The target is a bacterial N-acetylmuramoyl-L-alanine amidase.

Target sequence: MSPHYTVKFYKGDYKARQLAANADKALGYFEQHFNAVDDPGPKYCHAKVATNASKTSIAMAEWYAKRVAAEFGIPLGFDNGVDKGGRGNGNLIHTAMPAILLEPLFVSNPAGAALARSPDGQKRLAKCLADTVRNFYPNGGKIAFSVGHKYKTSSPNDRGALAYGGGTEAEYAEIVLEIAKQLLETGEVKPCGQ

Starting nanobody, numbered sequentially along the chain: QVQLVESGGGLVQAGGSLRLSCAASGSSVSTSDIGWYRQAPGKERELVAAIESDGETFYADSVKGRFTISRDNAKNTVYLQMNSLKPEDTAVYYCNFEPGGSGGSPGYGYQYWGKGTPVTVSS

Computed backbone of the complex, before any changes:
């Protein structure tokens, strides 16, 4: 019997998203970002966990980062792809379920930006995330997604980093999460632009 | 263009206090995520304290109760008040800045690092 997933996007300021996911009893919480730094060189992947992260959160972050690194042939950052307790702790620390913040590519890096912008790159990233969810929640259930930067009431125009060559972090993050939702709920990916 | 200038480091006796400053230009501290990191000789850089755009603060366990991060929006400056200093607090302290707010400008959502301010705590 194939597992059944229900994927819900949470919107609002970050704490409100976390509290809403807690109230809904989501099994896992995944917030999509892309990394950026004022140096076009860095291209490693990682995922962040909060200072209060469970063992499951740490394992998910490592698994996701390794899956992305293998998919794109890029190095891991930090300790096996896991950044525990860095900046952004407030995006995760209020969750009641395992939670990770995804940083698969640098959109400040030309090759990373090209992958984040391309339909093929977006589909491959989304599959990496869907594979992570299936590995840790093989029996299905409710999964929480959060688009980094976008939909905040305190900062409604935030779109994250301006990617090398155009477009924004949040635009690409949302596309990747929507494809991952589709993969989890139906087992197939619709053509870009649907 | 975002620029960060740390100051306030120096030599202090164990048990003493220092206040580090990170003055920012080119973006507002009130809408940004800001962290203080430190790097001791031969060790990796580690987060010490963070203040997020909503004002929530976080601290490394090794400094909880001794260090306080704060910001002054009028001076566009972030502070690290370091009390009850120990020799193991000896490091170069860096501020890290991620500007928030509306997109479209180069640099929003990008991380910036200061050049660091050295702190030495003698026994």
């Amino acid at each position: 019997m194939s597992p059944h997933y229900t994927v819900k996007f949470y919107k609002g300021d970050y704490k409100a998203r976390q509290l809403a996911a807690n109230a809904d009893k989501a099994l896992g919480y995944f917030e999509q970002h892309f990394n950026a730094v004022d140096d076009p060189g860095p291209k490693y992947c990682h995922a962040k966990v909060a200072t209060n992260a469970s063992k499951t959160s740490i394992a998910m972050a490592e698994w996701y980062a390794k899956r992305v690194a293998a998919e794109f042939g890029i190095p891991l950052g930090f300790d096996n792809g896991v950044d525990k307790g860095g900046r952004g702790n407030g995006n995760l620390i209020h969750t009641a379920m395992p939670a990770i913040l995804l940083e698969p590519l640098f959109v400040s890096n030309p090759a990373g930006a090209a992958l984040a912008r391309s339909p093929d790159g977006q589909k491959r990233l989304a599959k990496c995330l869907a594979d992570t969810v299936r590995n840790f929640y093989p029996n299905g259930g409710k999964i929480a997604f959060s688009v980094g930067h976008k939909y905040k009431t305190s900062s409604p125009n935030d779109r994250g980093a301006l990617a090398y060559g155009g477009g924004t972090e949040a635009e690409y993050a949302e596309i990747v999460l929507e494809i991952a939702k589709q993969l989890l709920e139906t087992g197939e990916v619709k053509p870009c632009g649907q | 263009q975002v620029q960060l200038v740390e100051s306030g480091g120096g030599l202090v006796q164990a048990g003493g206090s220092l206040r580090l400053s990170c003055a920012a230009s080119g973006s507002s501290v009130s809408t940004s995520d800001i962290g203080w990191y430190r790097q001791a000789p031969g060790k990796e850089r580690e987060l010490v304290a963070a203040i997020e755009s909503d004002g929530e603060t976080f601290y490394a366990d090794s400094v909880k109760g001794r260090f306080t991060i704060s910001r002054d929006n009028a001076k566009n400056t972030v502070y690290l008040q370091m009390n009850s200093l120990k020799p193991e607090d000896t490091a170069v302290y860096y501020c890290n800045f991620e500007p928030g707010g509306s997109g479209g400008s180069p640099g929003y959502g990008y991380q910036y690092w200061g050049k660091g301010t050295p702190v030495t705590v003698s026994s």

Every structure and binding outcome described here is computed rather than measured.

## Candidate 1: two CDR3 tyrosines

The binder receives Tyr108→His and Tyr110→Trp. Tyr108 only grazes target residues Gly160 to Leu162, whereas Tyr110 rests against the target's Ala36, Val37, Ser108 and Ala161 and hydrogen-bonds to the Leu162 backbone. The candidate is predicted to bind worse than the start. No reliable placement emerges; tryptophan may be too bulky, but either mutation could be responsible.

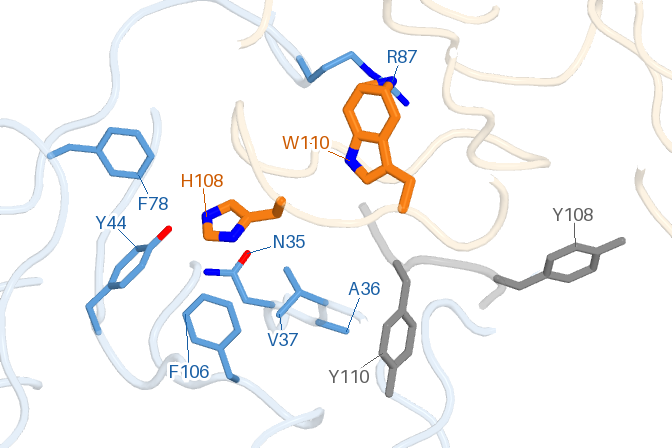
Tyr110→Trp and Tyr108→His with target Asn35, Ala36 and Val37; old side chains are gray, new ones orange and target residues blue. These views use one predicted model apiece and draw its polar contacts as dashes; the discussion ignores those that don't recur across predictions.

## Candidate 2: positions 52 and 108

Glu52→Leu replaces a CDR2 residue hydrogen-bonded to the target backbone at Gly88, Asn89 and Gly90, and Tyr108→Asn shrinks the lightly engaged tyrosine. The pair is predicted to be advantageous and becomes the running best.

Neither new residue makes much contact, but the binder shifts. Its framework Tyr37 now lies against target Phe78 and Asp83, hydrogen-bonding to the latter, while its Glu56 and Gly103 lose hydrogen bonds. The benefit may come from this repositioning.

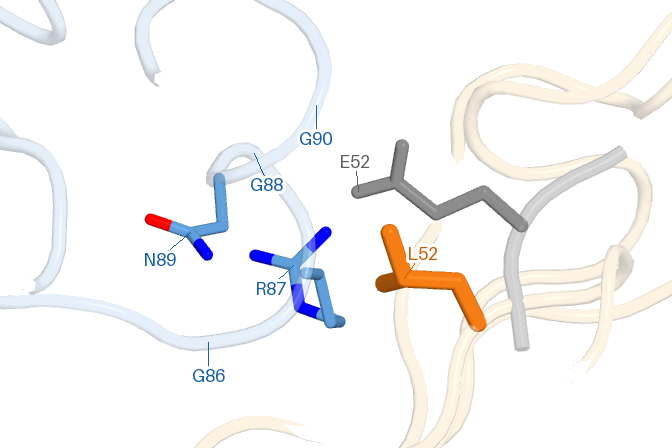
Glu52→Leu with target residues Gly86 to Gly90.

## Candidate 3: position 112

Tyr112→Lys changes a CDR3 residue that leans on target Asp38. The prediction is for much worse binding. Lysine still reaches Asp38, but the binder moves and its Tyr37, Phe58 and Tyr110 each lose some packing. The ring may steady the arrangement in a way that a flexible, oppositely charged partner for Asp38 cannot.

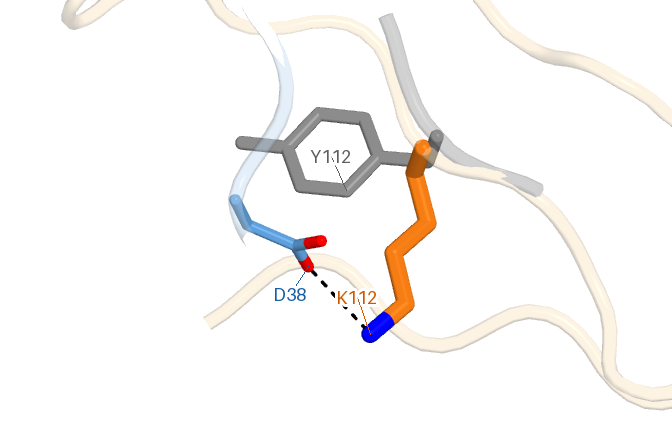
Tyr112→Lys with target Asp38.

## Candidate 4: position 96

Asn96→Tyr enlarges a CDR3 residue that, in the running best, only brushes target Arg87. It is predicted to stabilize the complex and is carried forward. Tyrosine also touches Arg87 lightly, and binder Phe58 and Gln111 lose some packing, so the contacts do not explain the gain. An aromatic face beside arginine's flat, charged group is nonetheless chemically reasonable.

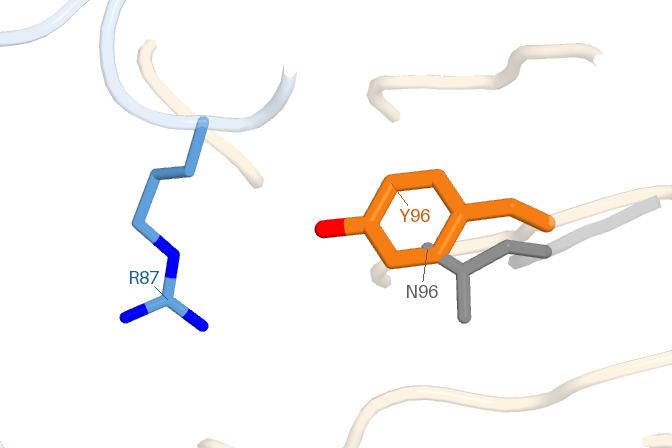
Asn96→Tyr with target Arg87.

## Candidate 5: positions 58 and 110

Phe58→Arg replaces a CDR2 ring lying against target Asn89 and Ile93. Tyr110→Phe removes the hydroxyl from a ring that contacts target Ala36, Val37, Asp38 and Ala161. Together they are predicted to be severely damaging. Phe110 keeps those contacts while Arg58 hardly reaches its neighbors, suggesting that lost packing at 58 is the cost.

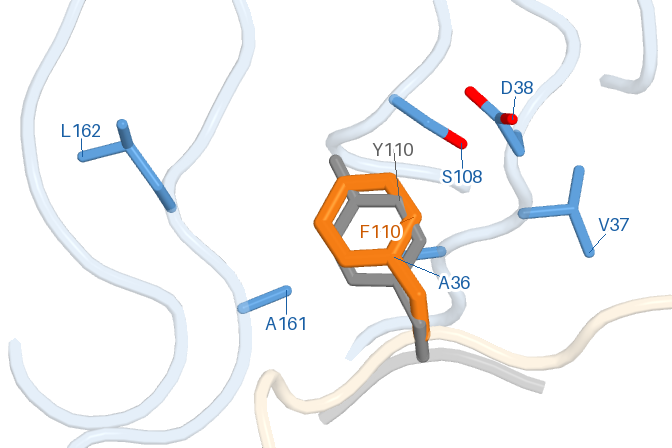
Tyr110→Phe with target Ala36, Val37, Asp38 and Ala161.

## Candidate 6: two CDR2 positions

Phe58→Arg, again removing the ring from target Asn89 and Ile93, is paired with Leu52→Glu, which restores the original residue where leucine skims target Gly90. This candidate is predicted to bind better and becomes the running best.

Arg58 now settles against target Thr51 and Asn89 and hydrogen-bonds to the backbone of Gly85 and Gly86, whose carbonyls are natural partners for arginine. Glu52 makes little target contact but may help orient Arg58 or balance its charge.

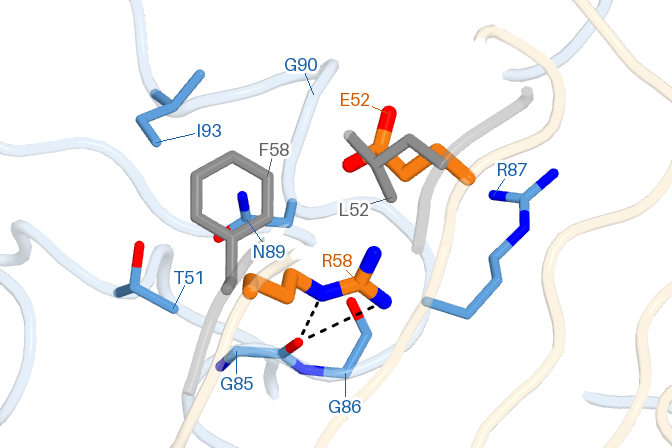
Phe58→Arg and Leu52→Glu with target Thr51, Gly85, Gly86, Asn89 and Gly90.

## Candidate 7: two CDR3 glycines

The mutations are Gly107→Pro and Gly109→Tyr. Gly107 brushes target Asp158, and Gly109 sits lightly against target Ala36, His149, Gly160, Ala161 and Glu169. The pair is predicted to destabilize the complex greatly. Tyr109 gains packing on Asp158, Gly160 and Ala161, but Pro107 has no lasting contact and the binder shifts. The loop may need glycine's small size or backbone freedom.

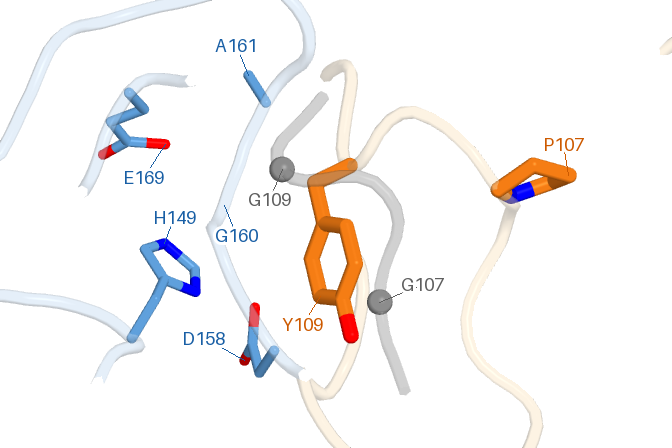
Gly109→Tyr and Gly107→Pro with target Asp158, Gly160 and Ala161.

## Candidate 8: positions 96 and 111

Tyr96→Asn removes a ring that rests on target Arg87 in the running best. Gln111→Gly alters a residue whose backbone hydrogen-bonds to that of target Ala36. Predicted binding is far worse, and the binder's position becomes uncertain. The reversion undoes an earlier gain, and glycine may loosen the backbone pairing.

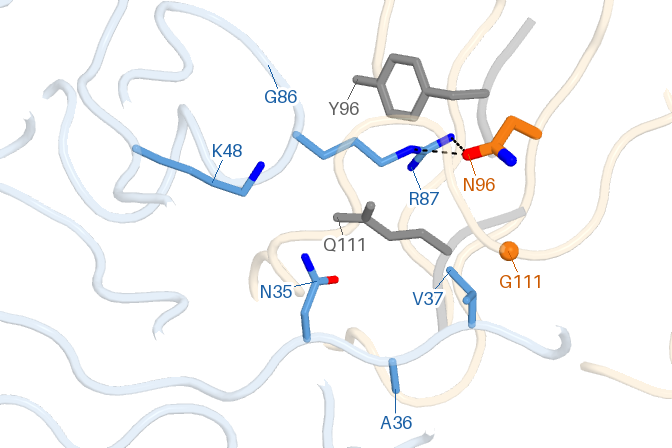
Gln111→Gly and Tyr96→Asn with target Ala36 and Arg87.

## Candidate 9: position 110

Tyr110→Glu swaps the ring contacting target Ala36, Val37, Asp38, Ser108 and Ala161 for an acid. This is predicted to be highly damaging. No dependable binding geometry remains, plausibly because a negative charge suits neither the nonpolar side chains nor Asp38.

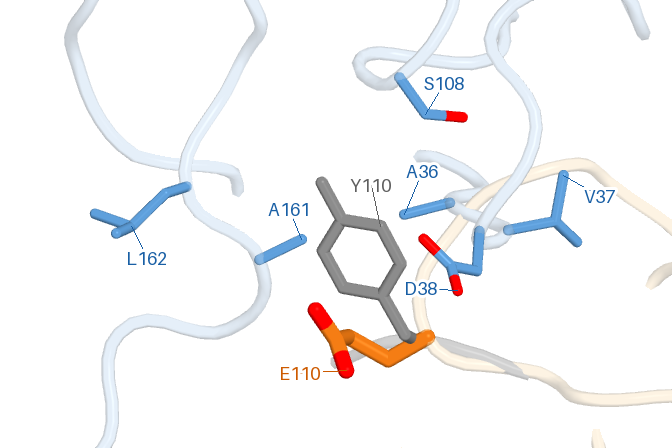
Tyr110→Glu, overlaid on the earlier design's pose, with target Ala36, Val37 and Asp38.

## Candidate 10: positions 108 and 109

Asn108→Lys and Gly109→Gln lengthen two residues that lightly touch the target around Gly160 and Ala161. The candidate is predicted to bind much worse. It cannot be placed with confidence; crowding at 109 is a possible cause, though the lysine may contribute.

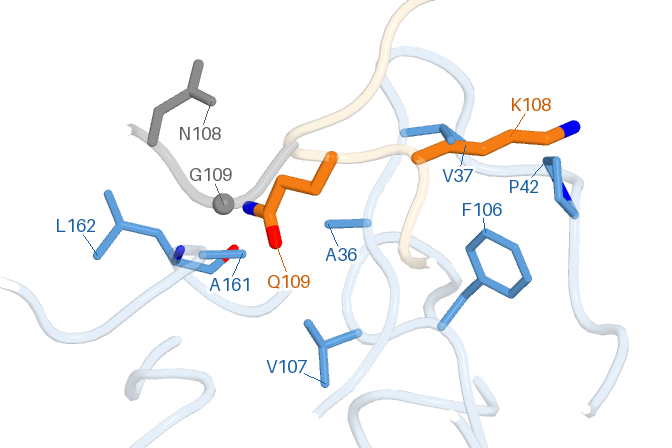
Gly109→Gln and Asn108→Lys, overlaid on the earlier design's pose, with target Ala36, Ala161 and Leu162.

## Candidate 11: positions 110 and 112

Tyr110→Ile and Tyr112→Phe alter the rings on the target's Ala36 patch and Asp38, respectively. Worse binding is predicted. Phe112 retains its contact, while Ile110 holds target Ala36 to Asp38 but misses Ser108 and Ala161. Isoleucine's shorter reach is a likely cause, although the mutations are not separated.

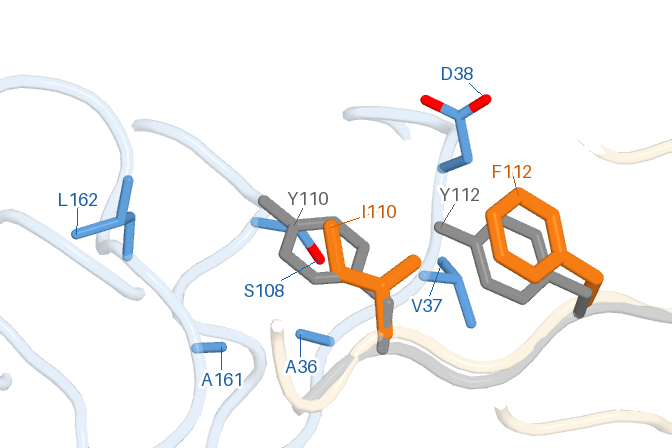
Tyr110→Ile and Tyr112→Phe with target Ala36 to Asp38, Ser108 and Ala161.

## Candidate 12: position 109

Gly109→Thr adds a small branched side chain close to target Gly160 and Ala161. It is predicted to destabilize the complex strongly. Thr109 hydrogen-bonds to the Ala161 backbone and other contacts appear, though binder Glu44 leaves target Asp79. The contacts hardly explain so large a loss, but all the replacements at 109 fit a need for glycine's compactness or flexibility.

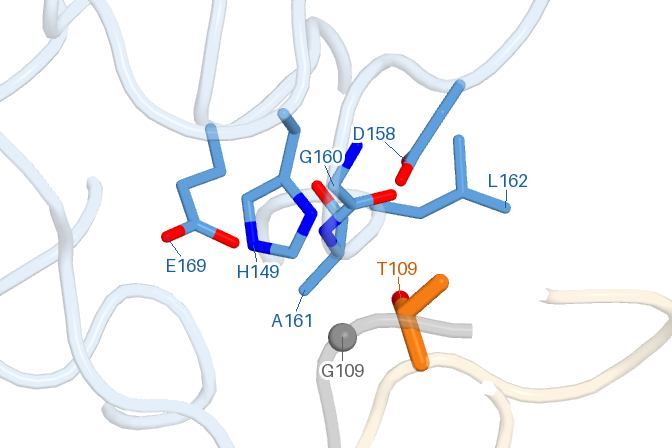
Gly109→Thr with target Gly160, Ala161 and Leu162.

## Candidate 13: positions 111 and 112

Gln111→Tyr changes the backbone partner of target Ala36, and Tyr112→Lys removes the ring from target Asp38. The combination is predicted to be very damaging. Tyr111 contacts target Asn35, Val37 and Arg87, and Lys112 forms a salt bridge with Asp38, yet the binder shifts and the Ala36 pairing disappears. New side-chain contacts apparently cannot compensate for the disturbed arrangement.

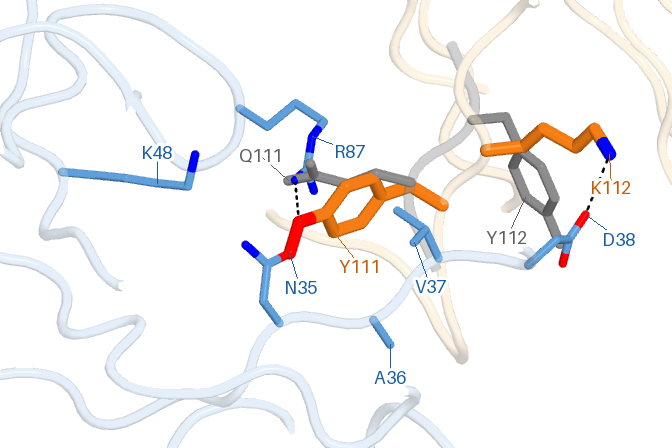
Gln111→Tyr and Tyr112→Lys with target Asn35 to Asp38 and Arg87.

## Candidate 14: positions 102 and 110

Ser102→His alters a CDR3 residue with no persistent target contact, while Tyr110→Gln removes the ring spanning target Ala36 to Asp38, Ser108 and Ala161. The candidate is predicted to bind far worse. His102 merely brushes target Gly90, and Gln110 misses Ser108 and Ala161. A flexible polar chain probably covers this patch poorly, though histidine may share the blame.

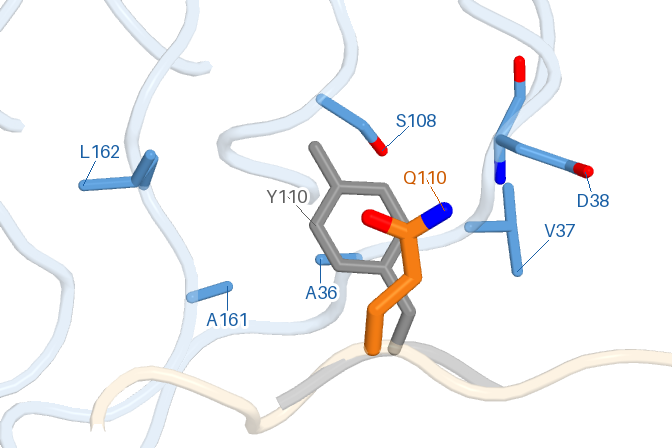
Tyr110→Gln with target Ala36 to Asp38, Ser108 and Ala161.

## Candidate 15: positions 96 and 102

Tyr96→Pro takes the ring off target Arg87, and Ser102→Thr modifies the largely unengaged serine. A large destabilization of the complex is predicted, with no trustworthy placement. Proline is the likelier culprit, since it may distort the strand leading into CDR3.

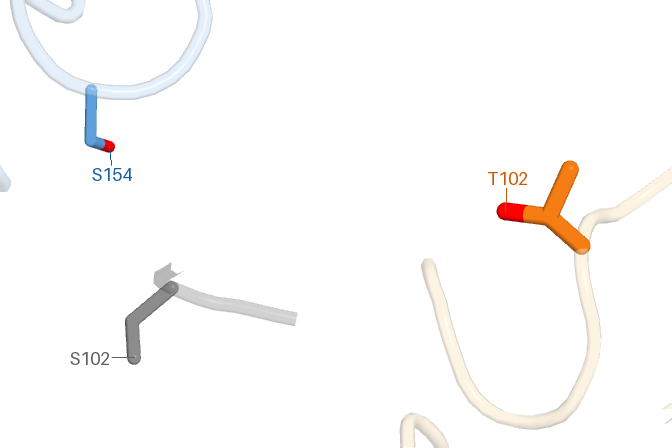
Ser102→Thr, overlaid on the earlier design's pose, with target Ser154.

## Candidate 16: position 110

Tyr110→Phe, now alone, removes the hydroxyl from the ring on the target's Ala36 patch. It is predicted to be tolerated, with no clear change, and the running best stands. Phe110 keeps the contacts except that with target Ser108. The ring thus seems to matter more than the hydroxyl, which also points to Arg58 in its Leu52 setting as candidate 5's difficulty.

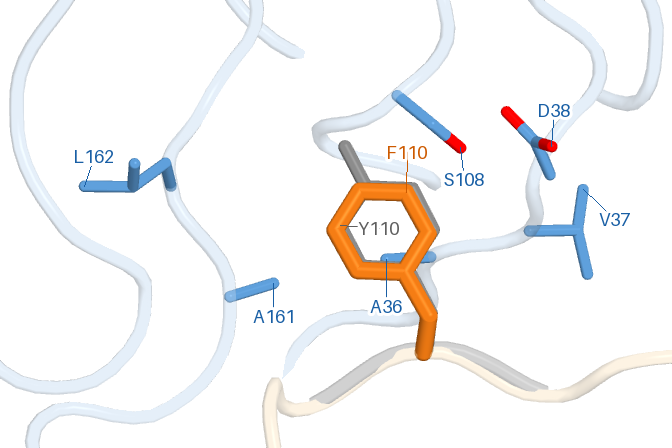
Tyr110→Phe with target Ala36 to Asp38, Ser108 and Ala161.

## Candidate 17: position 58

Arg58→His shortens the residue that contacts target Thr51 and Asn89 and hydrogen-bonds to the Gly85 and Gly86 backbone. It is predicted to bind worse. Histidine keeps the packing and hydrogen-bonds to Asn89, but loses the bonds to the glycines, probably for lack of reach.

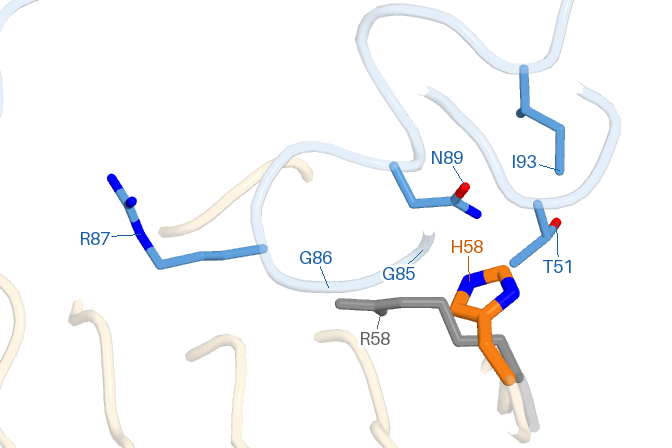
Arg58→His with target Thr51, Gly85, Gly86 and Asn89.

## What this target favors

The best design is candidate 6, which is predicted to bind far better than the start and has a confidently modelled interface. It carries Phe58→Arg, Asn96→Tyr and Tyr108→Asn, with Glu52 restored.

Final sequence: QVQLVESGGGLVQAGGSLRLSCAASGSSVSTSDIGWYRQAPGKERELVAAIESDGETRYADSVKGRFTISRDNAKNTVYLQMNSLKPEDTAVYYCYFEPGGSGGSPGNGYQYWGKGTPVTVSS

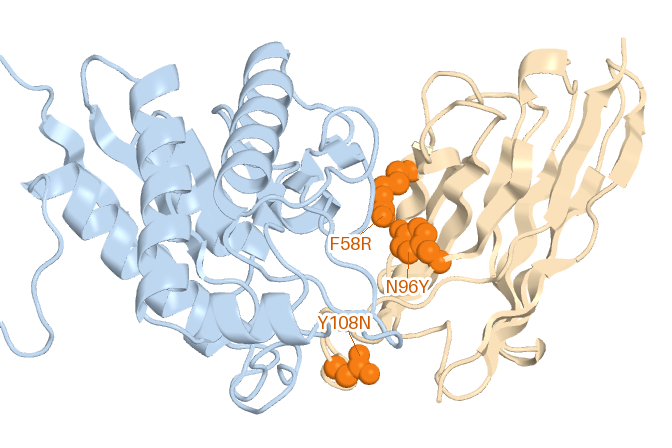
The final complex, with the target pale blue, the binder pale orange and side chains that differ from the start as orange spheres.

In CDR3, the predictions favor tyrosine or phenylalanine at 110 across the target's Ala36 patch, Tyr112 against target Asp38, and Gln111 pairing its backbone with target Ala36. Target Arg87 is served by the ring of binder Tyr96 and a salt bridge from binder Glu98. In CDR2, they favor Arg58 reaching the target's glycine-rich loop, in the company of Glu52. The framework contributes too, though it is not varied: binder Tyr37, Glu44 and Arg45 gather around target Phe78, and binder Leu47 meets target Gly85.

The predictions argue against replacing Gly109, putting a nonaromatic residue at 110, or using lysine at 112. An added hydrogen bond or salt bridge is no guarantee of better predicted binding if the surrounding fit suffers.